# Substitutions in a nanobody against a RelE/ParE family toxin

The surface this nanobody covers is formed mainly by two helices and a neighbouring strand, with hydrophobic side chains at its centre and charged ones around its rim. It belongs to the target, a bacterial RelE/ParE family toxin from a type II toxin-antitoxin system. All structures and outcomes here are inferred by computation, not measured.

Target sequence: MATVEITQKALADLERLFDFIAAENPRKAREQILSVRKAFELLADHPLLGRPAEKGRRELILSRGRYGYIAKYRWLPAEDIVLILAVRHQLEAGYAGE

Starting nanobody: EVQLVESGGGVVQPGGSLRLSCAASGFSLSLYDLYWYRQAAGIERELIASIDGQDDAKYVDSVKGRFTISRDNSENTMYLQMNSLRAEDTGLYYCAALSKFYIGPLNPERMYWGQGTLVTVSS

Residues are numbered sequentially along each chain, not by an antibody scheme. Target residues are labelled as such, and all others belong to the nanobody, whose binding loops are CDR1, CDR2 and CDR3. Each design is made from and compared with the working design, the best so far, which at first is the starting nanobody.

## Design 1: Ser99→Trp

Ser99, in CDR3, rests against target Leu11. What happens when this small side chain becomes a bulky tryptophan?

Result: The design ranks far worse, and Ser99 stays. Trp99 reaches target Glu5, Ile6 and Phe40, but both it and nearby Phe101 lose target Leu11, and Phe101 also loses target Ile6. The large ring probably competes with Phe101 for space.

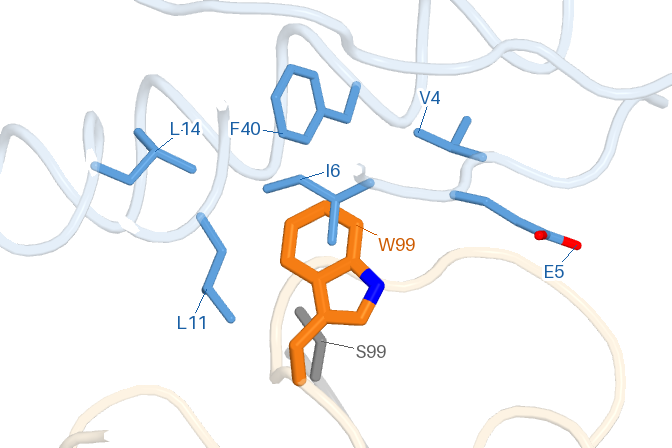
Ser99→Trp, with the old side chain gray, the new one orange, and target residues including Glu5, Ile6, Leu11 and Phe40 blue. Throughout, dashed lines are the polar contacts of just the one model drawn; the discussion ignores those that don't recur across predictions.

## Design 2: Tyr32→Ile and Phe101→Leu

Tyr32, in CDR1, grazes target Leu11. Phe101, in CDR3, sits in a largely hydrophobic pocket made by target Ile6, Leu11, Leu14, Phe18, Ile33, Val36, Arg37 and Phe40. How do aliphatic side chains fare in place of both rings?

Result: The pair is predicted to be strongly deleterious and is dropped. No reliable bound arrangement emerges. Leucine may underfill the pocket, though either substitution could be responsible.

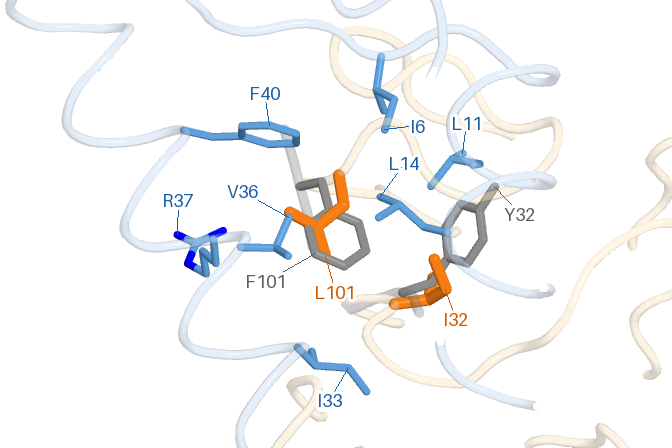
Phe101→Leu and Tyr32→Ile overlaid on the earlier pose, with target Leu11, Leu14, Ile33 and Phe40.

## Design 3: Tyr102→Leu

Tyr102, in CDR3, lies against Thr3 and Glu5 at the target's strand. What follows from a smaller, purely hydrophobic side chain here?

Result: Leucine underperforms badly in silico, so tyrosine is kept. The nanobody cannot be placed with confidence, leaving no contacts to explain the loss.

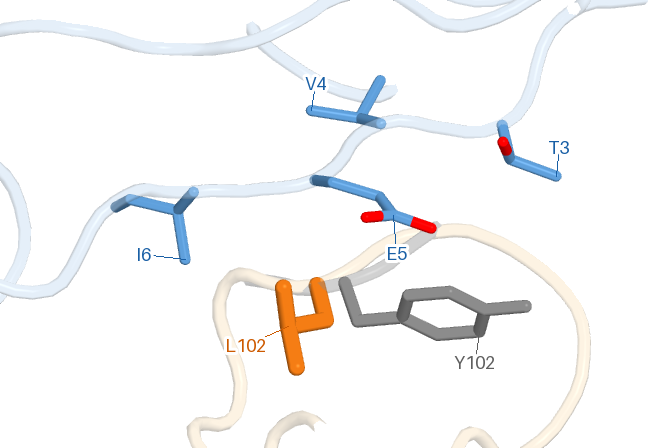
Tyr102→Leu with target Thr3, Val4, Glu5 and Ile6.

## Design 4: Tyr32→Glu and Tyr102→Phe

Tyr32 brushes target Leu11, while Tyr102 meets target Thr3 and Glu5. What if the first becomes acidic and the second loses its hydroxyl?

Result: This design ranks far worse and is discarded, its binding geometry uncertain. Glu32 might be repelled by nearby target Glu15, but its effect cannot be separated from that of Phe102.

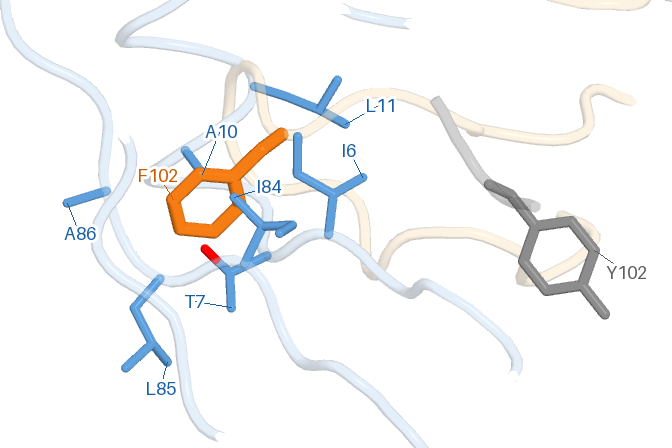
Tyr102→Phe overlaid on the earlier pose, with target Ile6, Thr7, Ala10 and Leu11.

## Design 5: Phe101→Trp

Phe101 occupies the pocket that includes target Leu11, Leu14, Phe18 and Val36. How does a larger aromatic ring compare?

Result: The modelled interaction gets weaker, and Phe101 stays. Tryptophan keeps most pocket contacts but loses target Leu11, which Leu31 picks up. Tyr102 leaves target Thr3, and Ile103 leaves target Arg37 and Glu41, suggesting that the extra bulk displaces the rest of the loop.

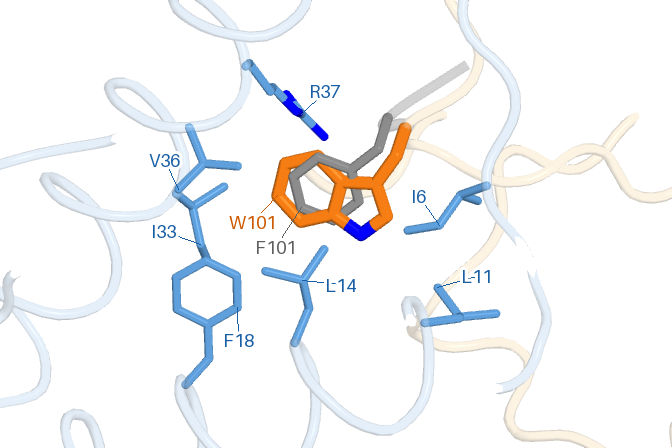
Phe101→Trp among target Leu11, Leu14, Phe18, Ile33 and Val36.

## Design 6: Lys100→Gln

Lys100, in CDR3, leans on target Ile33, and its backbone hydrogen-bonds to target Arg37. What comes of trading its positive charge for a neutral amide?

Result: The substitution is predicted to be beneficial, and Gln100 enters the working design. Both contacts survive. Leu31 gains target Asp19, and Tyr32 now lies against target Glu15 and hydrogen-bonds to it, although Phe101 loses target Ile6, Leu11 and Arg37. A side chain that is polar but no longer positive plausibly sits more easily near target Arg30 and Arg37.

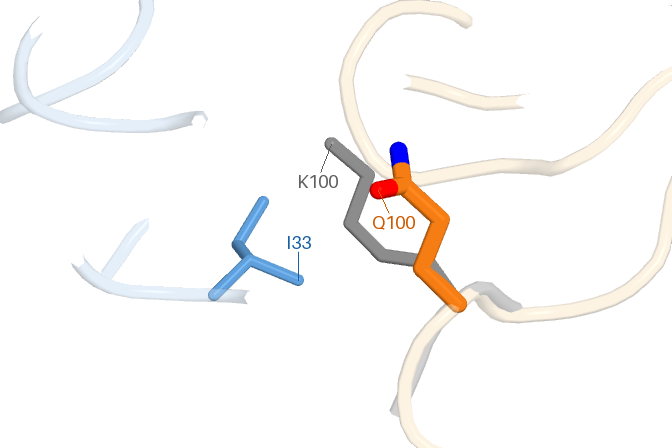
Lys100→Gln beside target Ile33, with the old binder overlaid on the new pose.

## Design 7: Gln54→Asp and Tyr102→Glu

Gln54, in CDR2, touches target Leu34. In the working design, Tyr102 hydrogen-bonds through its backbone to target Arg37. What is the effect of making both acidic?

Result: The pair outperforms the working design in silico, and both substitutions are carried forward. Asp54 forms a salt bridge with target Arg30, which also gains a hydrogen bond with Gln100. Glu102 keeps the backbone bond. Arg110, in CDR3, exchanges its salt bridge with target Glu5 for a hydrogen bond to the backbone of target Ile6. Better charge matching with the target's arginines is a likely reason, though neither substitution is tested alone.

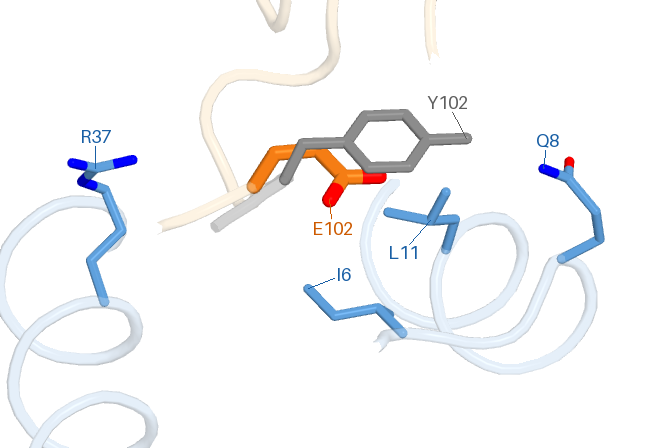
Tyr102→Glu with target Ile6, Gln8, Leu11 and Arg37.

## Design 8: Leu31→Asp

Leu31, in CDR1, nestles against target Glu15, Phe18 and Asp19. How does an acidic side chain fare on this helix?

Result: Aspartate is predicted to be severely damaging, so Leu31 remains. The complex has no dependable model. A carboxylate here would probably give up hydrophobic contact with target Phe18 while facing two like charges.

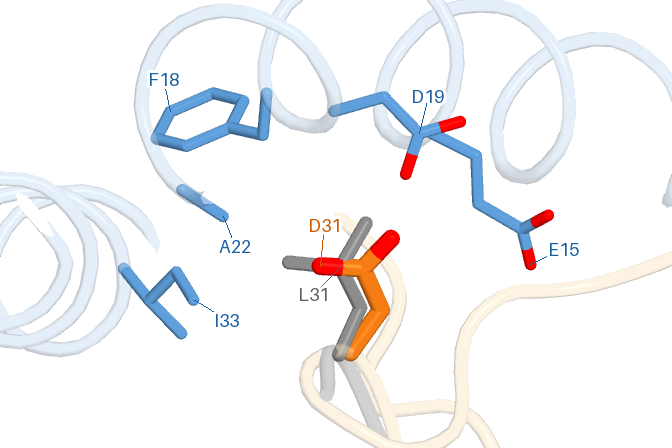
Leu31→Asp overlaid on the earlier pose, with target Glu15, Phe18 and Asp19.

## Design 9: Gln100→Glu and Phe101→Trp

Gln100 engages target Arg30, Ile33 and Arg37, while Phe101 contacts target Leu14, Phe18, Ile33 and Val36. What do an added negative charge and a larger ring do together?

Result: The combination ranks far worse and is set aside, with no convincing placement on the target. Tryptophan, unfavorable by itself in design 5, probably contributes, but the share due to Glu100 is unknown.

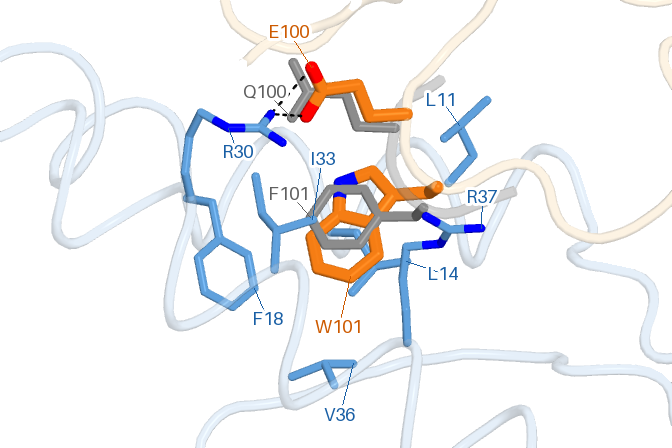
Gln100→Glu and Phe101→Trp with target Phe18, Arg30, Ile33 and Arg37.

## Design 10: Tyr32→Phe and Gly53→Leu

Tyr32 hydrogen-bonds to target Glu15, and Gly53, in CDR2, just reaches target Arg30. What if the tyrosine loses its hydroxyl and the glycine gains a hydrophobic side chain?

Result: The modelled interaction gets much weaker, and neither substitution is kept. Phe32 cannot make the hydrogen bond and only skims target Glu15. Leu53 makes faint contact with target Arg30 and Ile33, and Gln100 loses its bond to that arginine. The pair seems to sacrifice polar contacts for little packing.

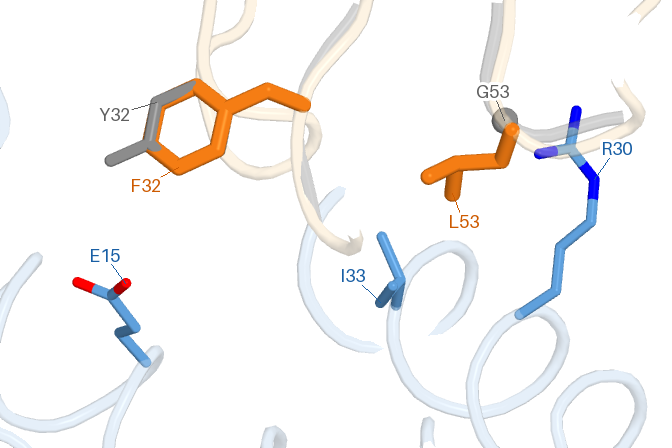
Tyr32→Phe and Gly53→Leu with target Glu15, Arg30 and Ile33.

## Design 11: Asp52→Arg and Tyr112→Leu

Asp52, in CDR2, and Tyr112, in CDR3, lightly touch target Arg30 and Gln8, respectively. What follows from reversing the charge of one and shrinking the other?

Result: The design underperforms in silico and is not adopted. Neither new residue holds a lasting target contact. Leu31, Ser99 and Gln100 gain some packing, but Tyr32 leaves target Glu15 and Asp54 fits less closely against target Arg30. A positive charge near that arginine may shift the loops, though Leu112 could also matter.

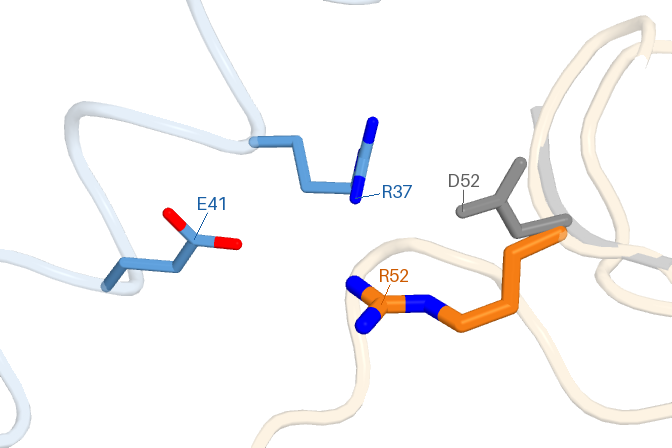
Asp52→Arg with target Arg37 and Glu41, the old binder overlaid on the new pose.

## Design 12: Asp54→Arg and Asn107→Asp

Asp54 pairs with target Arg30, whereas Asn107, in CDR3, has no consistent target partner. What happens when the first turns positive and the second negative?

Result: The pair is predicted to be deleterious and is dropped. Arg54 only grazes target Arg30 and Leu34, and Asp107 finds no steady partner. The salt bridge disappears, along with the hydrogen bonds from Gln100 to target Arg30 and from Tyr32 to target Glu15. These losses probably outweigh the added packing of Phe101 against target Leu11, Arg37 and Phe40.

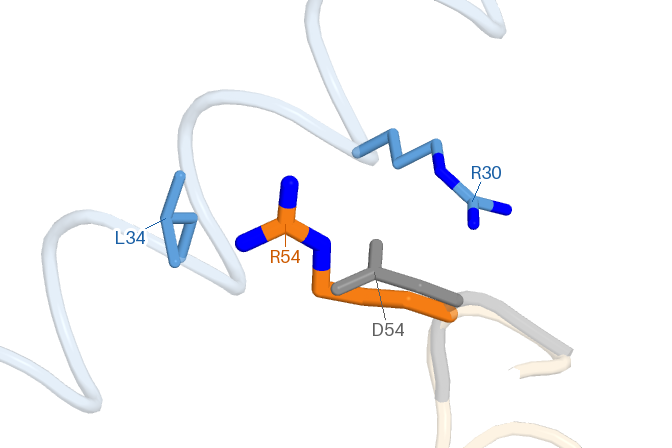
Asp54→Arg with target Arg30 and Leu34, the old binder overlaid on the new pose.

## Design 13: Leu31→Pro

Leu31 spans target Glu15, Phe18 and Asp19. How does proline, nonpolar but shorter and more rigid, compare?

Result: Proline ranks worse, so leucine stays. Pro31 retains only target Phe18, which Ser30 now touches too. Asp54 loses packing against target Arg30, and Arg110 loses its bond to target Ile6. Shorter reach and a constrained backbone may alter how the whole nanobody sits.

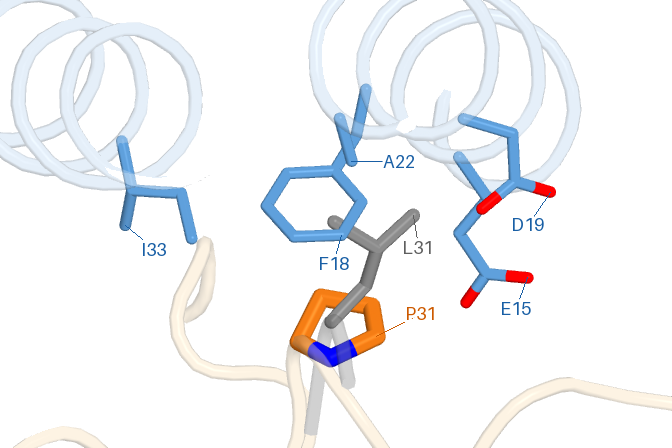
Leu31→Pro with target Glu15, Phe18, Asp19 and Ala22.

## Design 14: Gly53→Asp and Phe101→Met

Gly53 lies at the fringe of target Arg30, and Phe101 sits among target Leu14, Phe18, Ile33 and Val36. What comes of an acid near the arginine and a flexible chain in the pocket?

Result: Together they are predicted to be highly damaging, and both are rejected. No trustworthy pose is found. Methionine may fill the pocket less well than a flat ring, or the loop may need glycine's flexibility.

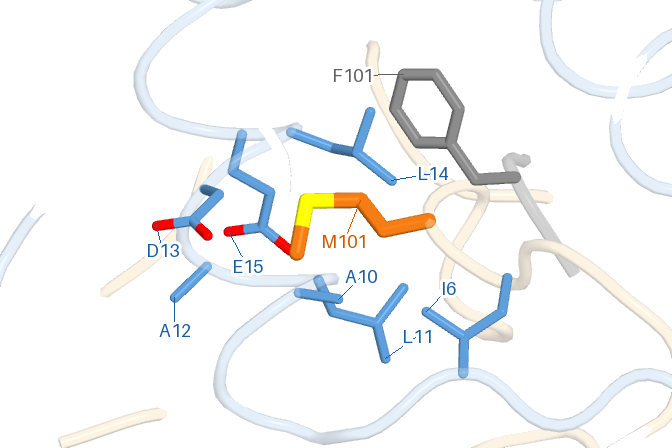
Phe101→Met overlaid on the earlier pose, with target Ile6, Leu11, Leu14 and Glu15.

## Design 15: Tyr32→Arg

Tyr32 rests on target Glu15 and hydrogen-bonds to it. What does a positive side chain do opposite this acid?

Result: Arginine underperforms by a wide margin in silico, and Tyr32 is retained. The bound arrangement is too uncertain to show any salt bridge. Opposite charge apparently cannot replace the combination of tyrosine's ring and hydroxyl.

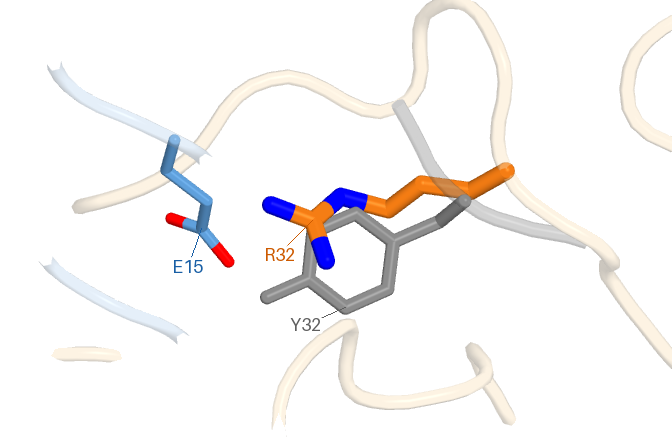
Tyr32→Arg overlaid on the earlier pose, beside target Glu15.

## Design 16: Tyr32→His and Ser99→Val

Tyr32 bonds to target Glu15, and Ser99 is now in only marginal contact with target Leu11. How do a smaller polar ring and a branched hydrophobic side chain fare?

Result: The design ranks far worse and is left behind, without a reliable model of the complex. Histidine may fall short of target Glu15, and valine may crowd CDR3, but neither explanation is isolated.

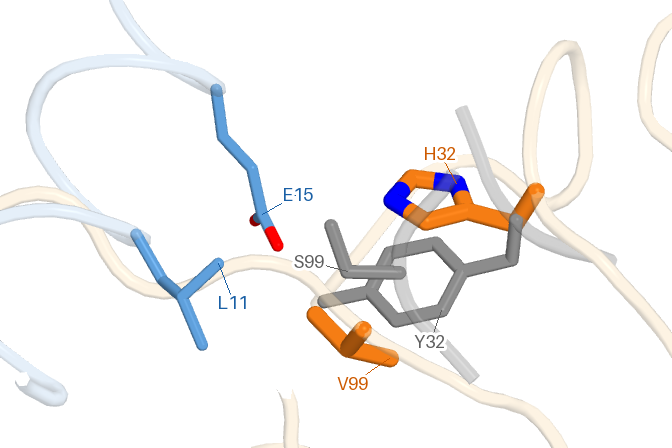
Tyr32→His and Ser99→Val overlaid on the earlier pose, with target Leu11 and Glu15.

## Design 17: Ile103→Glu

Ile103, in CDR3, covers a mixed patch of target Val4, Arg37, Phe40 and Glu41. What happens when it becomes acidic?

Result: The modelled interaction gets weaker, so Ile103 stays. Glu103 packs only against target Arg37 and brings its charge close to target Glu41, while Glu102 loses its backbone bond to that arginine. Lost hydrophobic contact and charge repulsion are the likely costs.

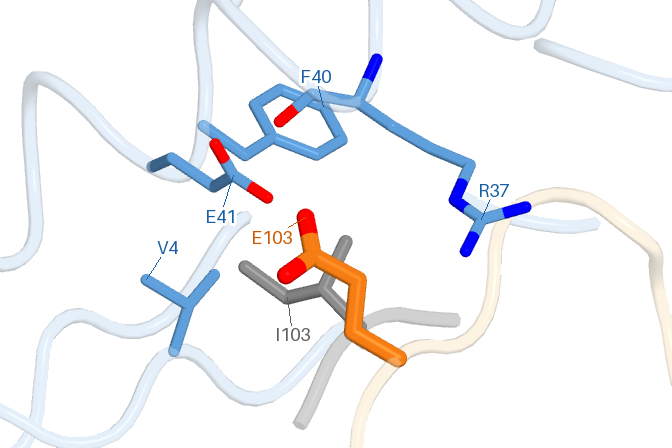
Ile103→Glu with target Val4, Arg37, Phe40 and Glu41.

## Design 18: Asp52→Thr and Ser99→Leu

Asp52 skims target Arg30, as Ser99 does target Leu11. What if the first loses its charge and the second grows larger and hydrophobic?

Result: The pair is predicted to be strongly deleterious and is not kept. Thr52 remains peripheral, while Leu99 presses against target Leu11 and Glu15. Leu31 and Phe101 gain other contacts, but Leu31 and Tyr32 lose packing against target Glu15, as does Asp54 against target Arg30. As in design 1, bulk at position 99 may displace its neighbours, although Thr52 could contribute.

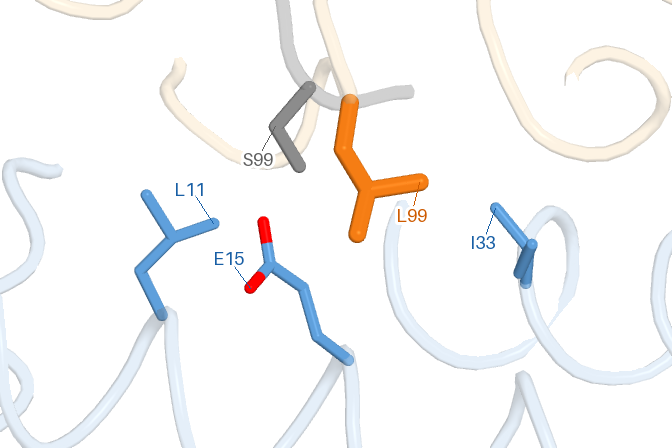
Ser99→Leu with target Leu11, Glu15 and Ile33.

## Design 19: Gln100→Val

Gln100 hydrogen-bonds to target Arg30, touches target Ile33 and bonds through its backbone to target Arg37. How does a short nonpolar side chain compare?

Result: Valine ranks worse, and Gln100 stays. Of those contacts, only the backbone bond persists. Some hydrophobic contacts appear elsewhere, but Tyr32 moves from target Glu15 to target Leu11, and Asp54 loses packing against target Arg30. Glutamine's length and amide therefore seem to matter as well as its neutrality.

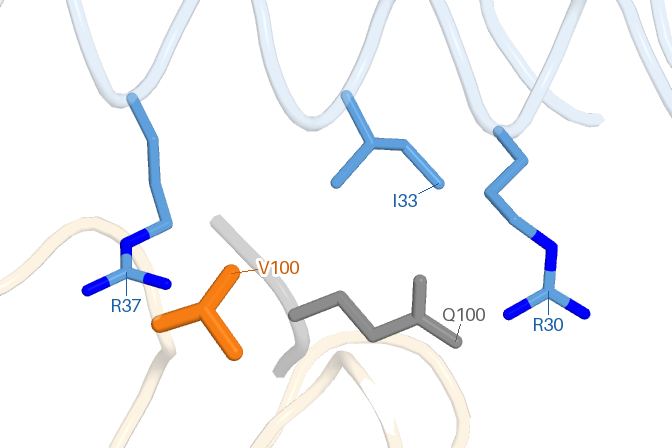
Gln100→Val with target Arg30, Ile33 and Arg37.

## The final design and what this target wants

The best overall is design 7, carrying Gln54→Asp, Lys100→Gln and Tyr102→Glu. It ranks far better than the starting nanobody, and its interface is predicted with confidence.

Final sequence: EVQLVESGGGVVQPGGSLRLSCAASGFSLSLYDLYWYRQAAGIERELIASIDGDDDAKYVDSVKGRFTISRDNSENTMYLQMNSLRAEDTGLYYCAALSQFEIGPLNPERMYWGQGTLVTVSS

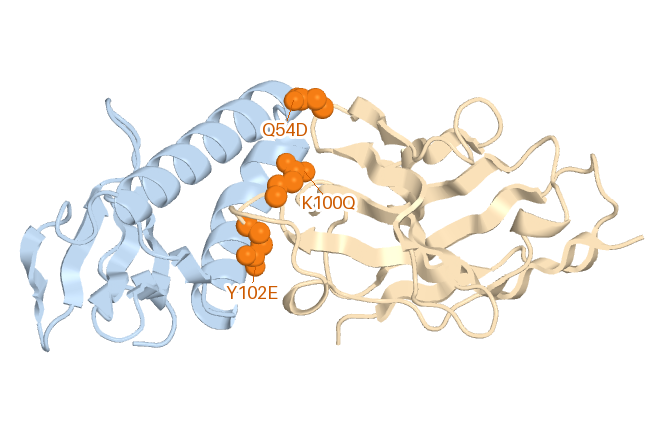
The whole final complex, with the target pale blue, the nanobody pale orange and the side chains that differ from the start as orange spheres.

The predictions favor hydrophobic side chains of the right size at three positions: Phe101 in the pocket of target Leu14, Phe18, Ile33 and Val36, Leu31 against target Phe18, and Ile103 over target Val4 and Phe40.

Around these, they favor well-placed polar groups. Tyr32 offers a ring and hydroxyl to target Glu15, while acidic Asp54 and neutral Gln100 share target Arg30. Hydrogen bonds link the backbone of Glu102 to target Arg37, and Arg110 to the backbone of target Ile6. The side-chain preference at position 102 is less clear: leucine fares badly, and glutamate is tried only alongside Asp54.

The predictions disfavor acids at positions 31 and 103, where the target has acids of its own, and tryptophan at 99 or 101. They also argue against proline at 31, arginine at 32, and lysine or valine at 100. Paired substitutions suggest, less firmly, keeping Gly53 and avoiding arginine at 52 and 54. Throughout, a new contact has to be weighed against the contacts it displaces.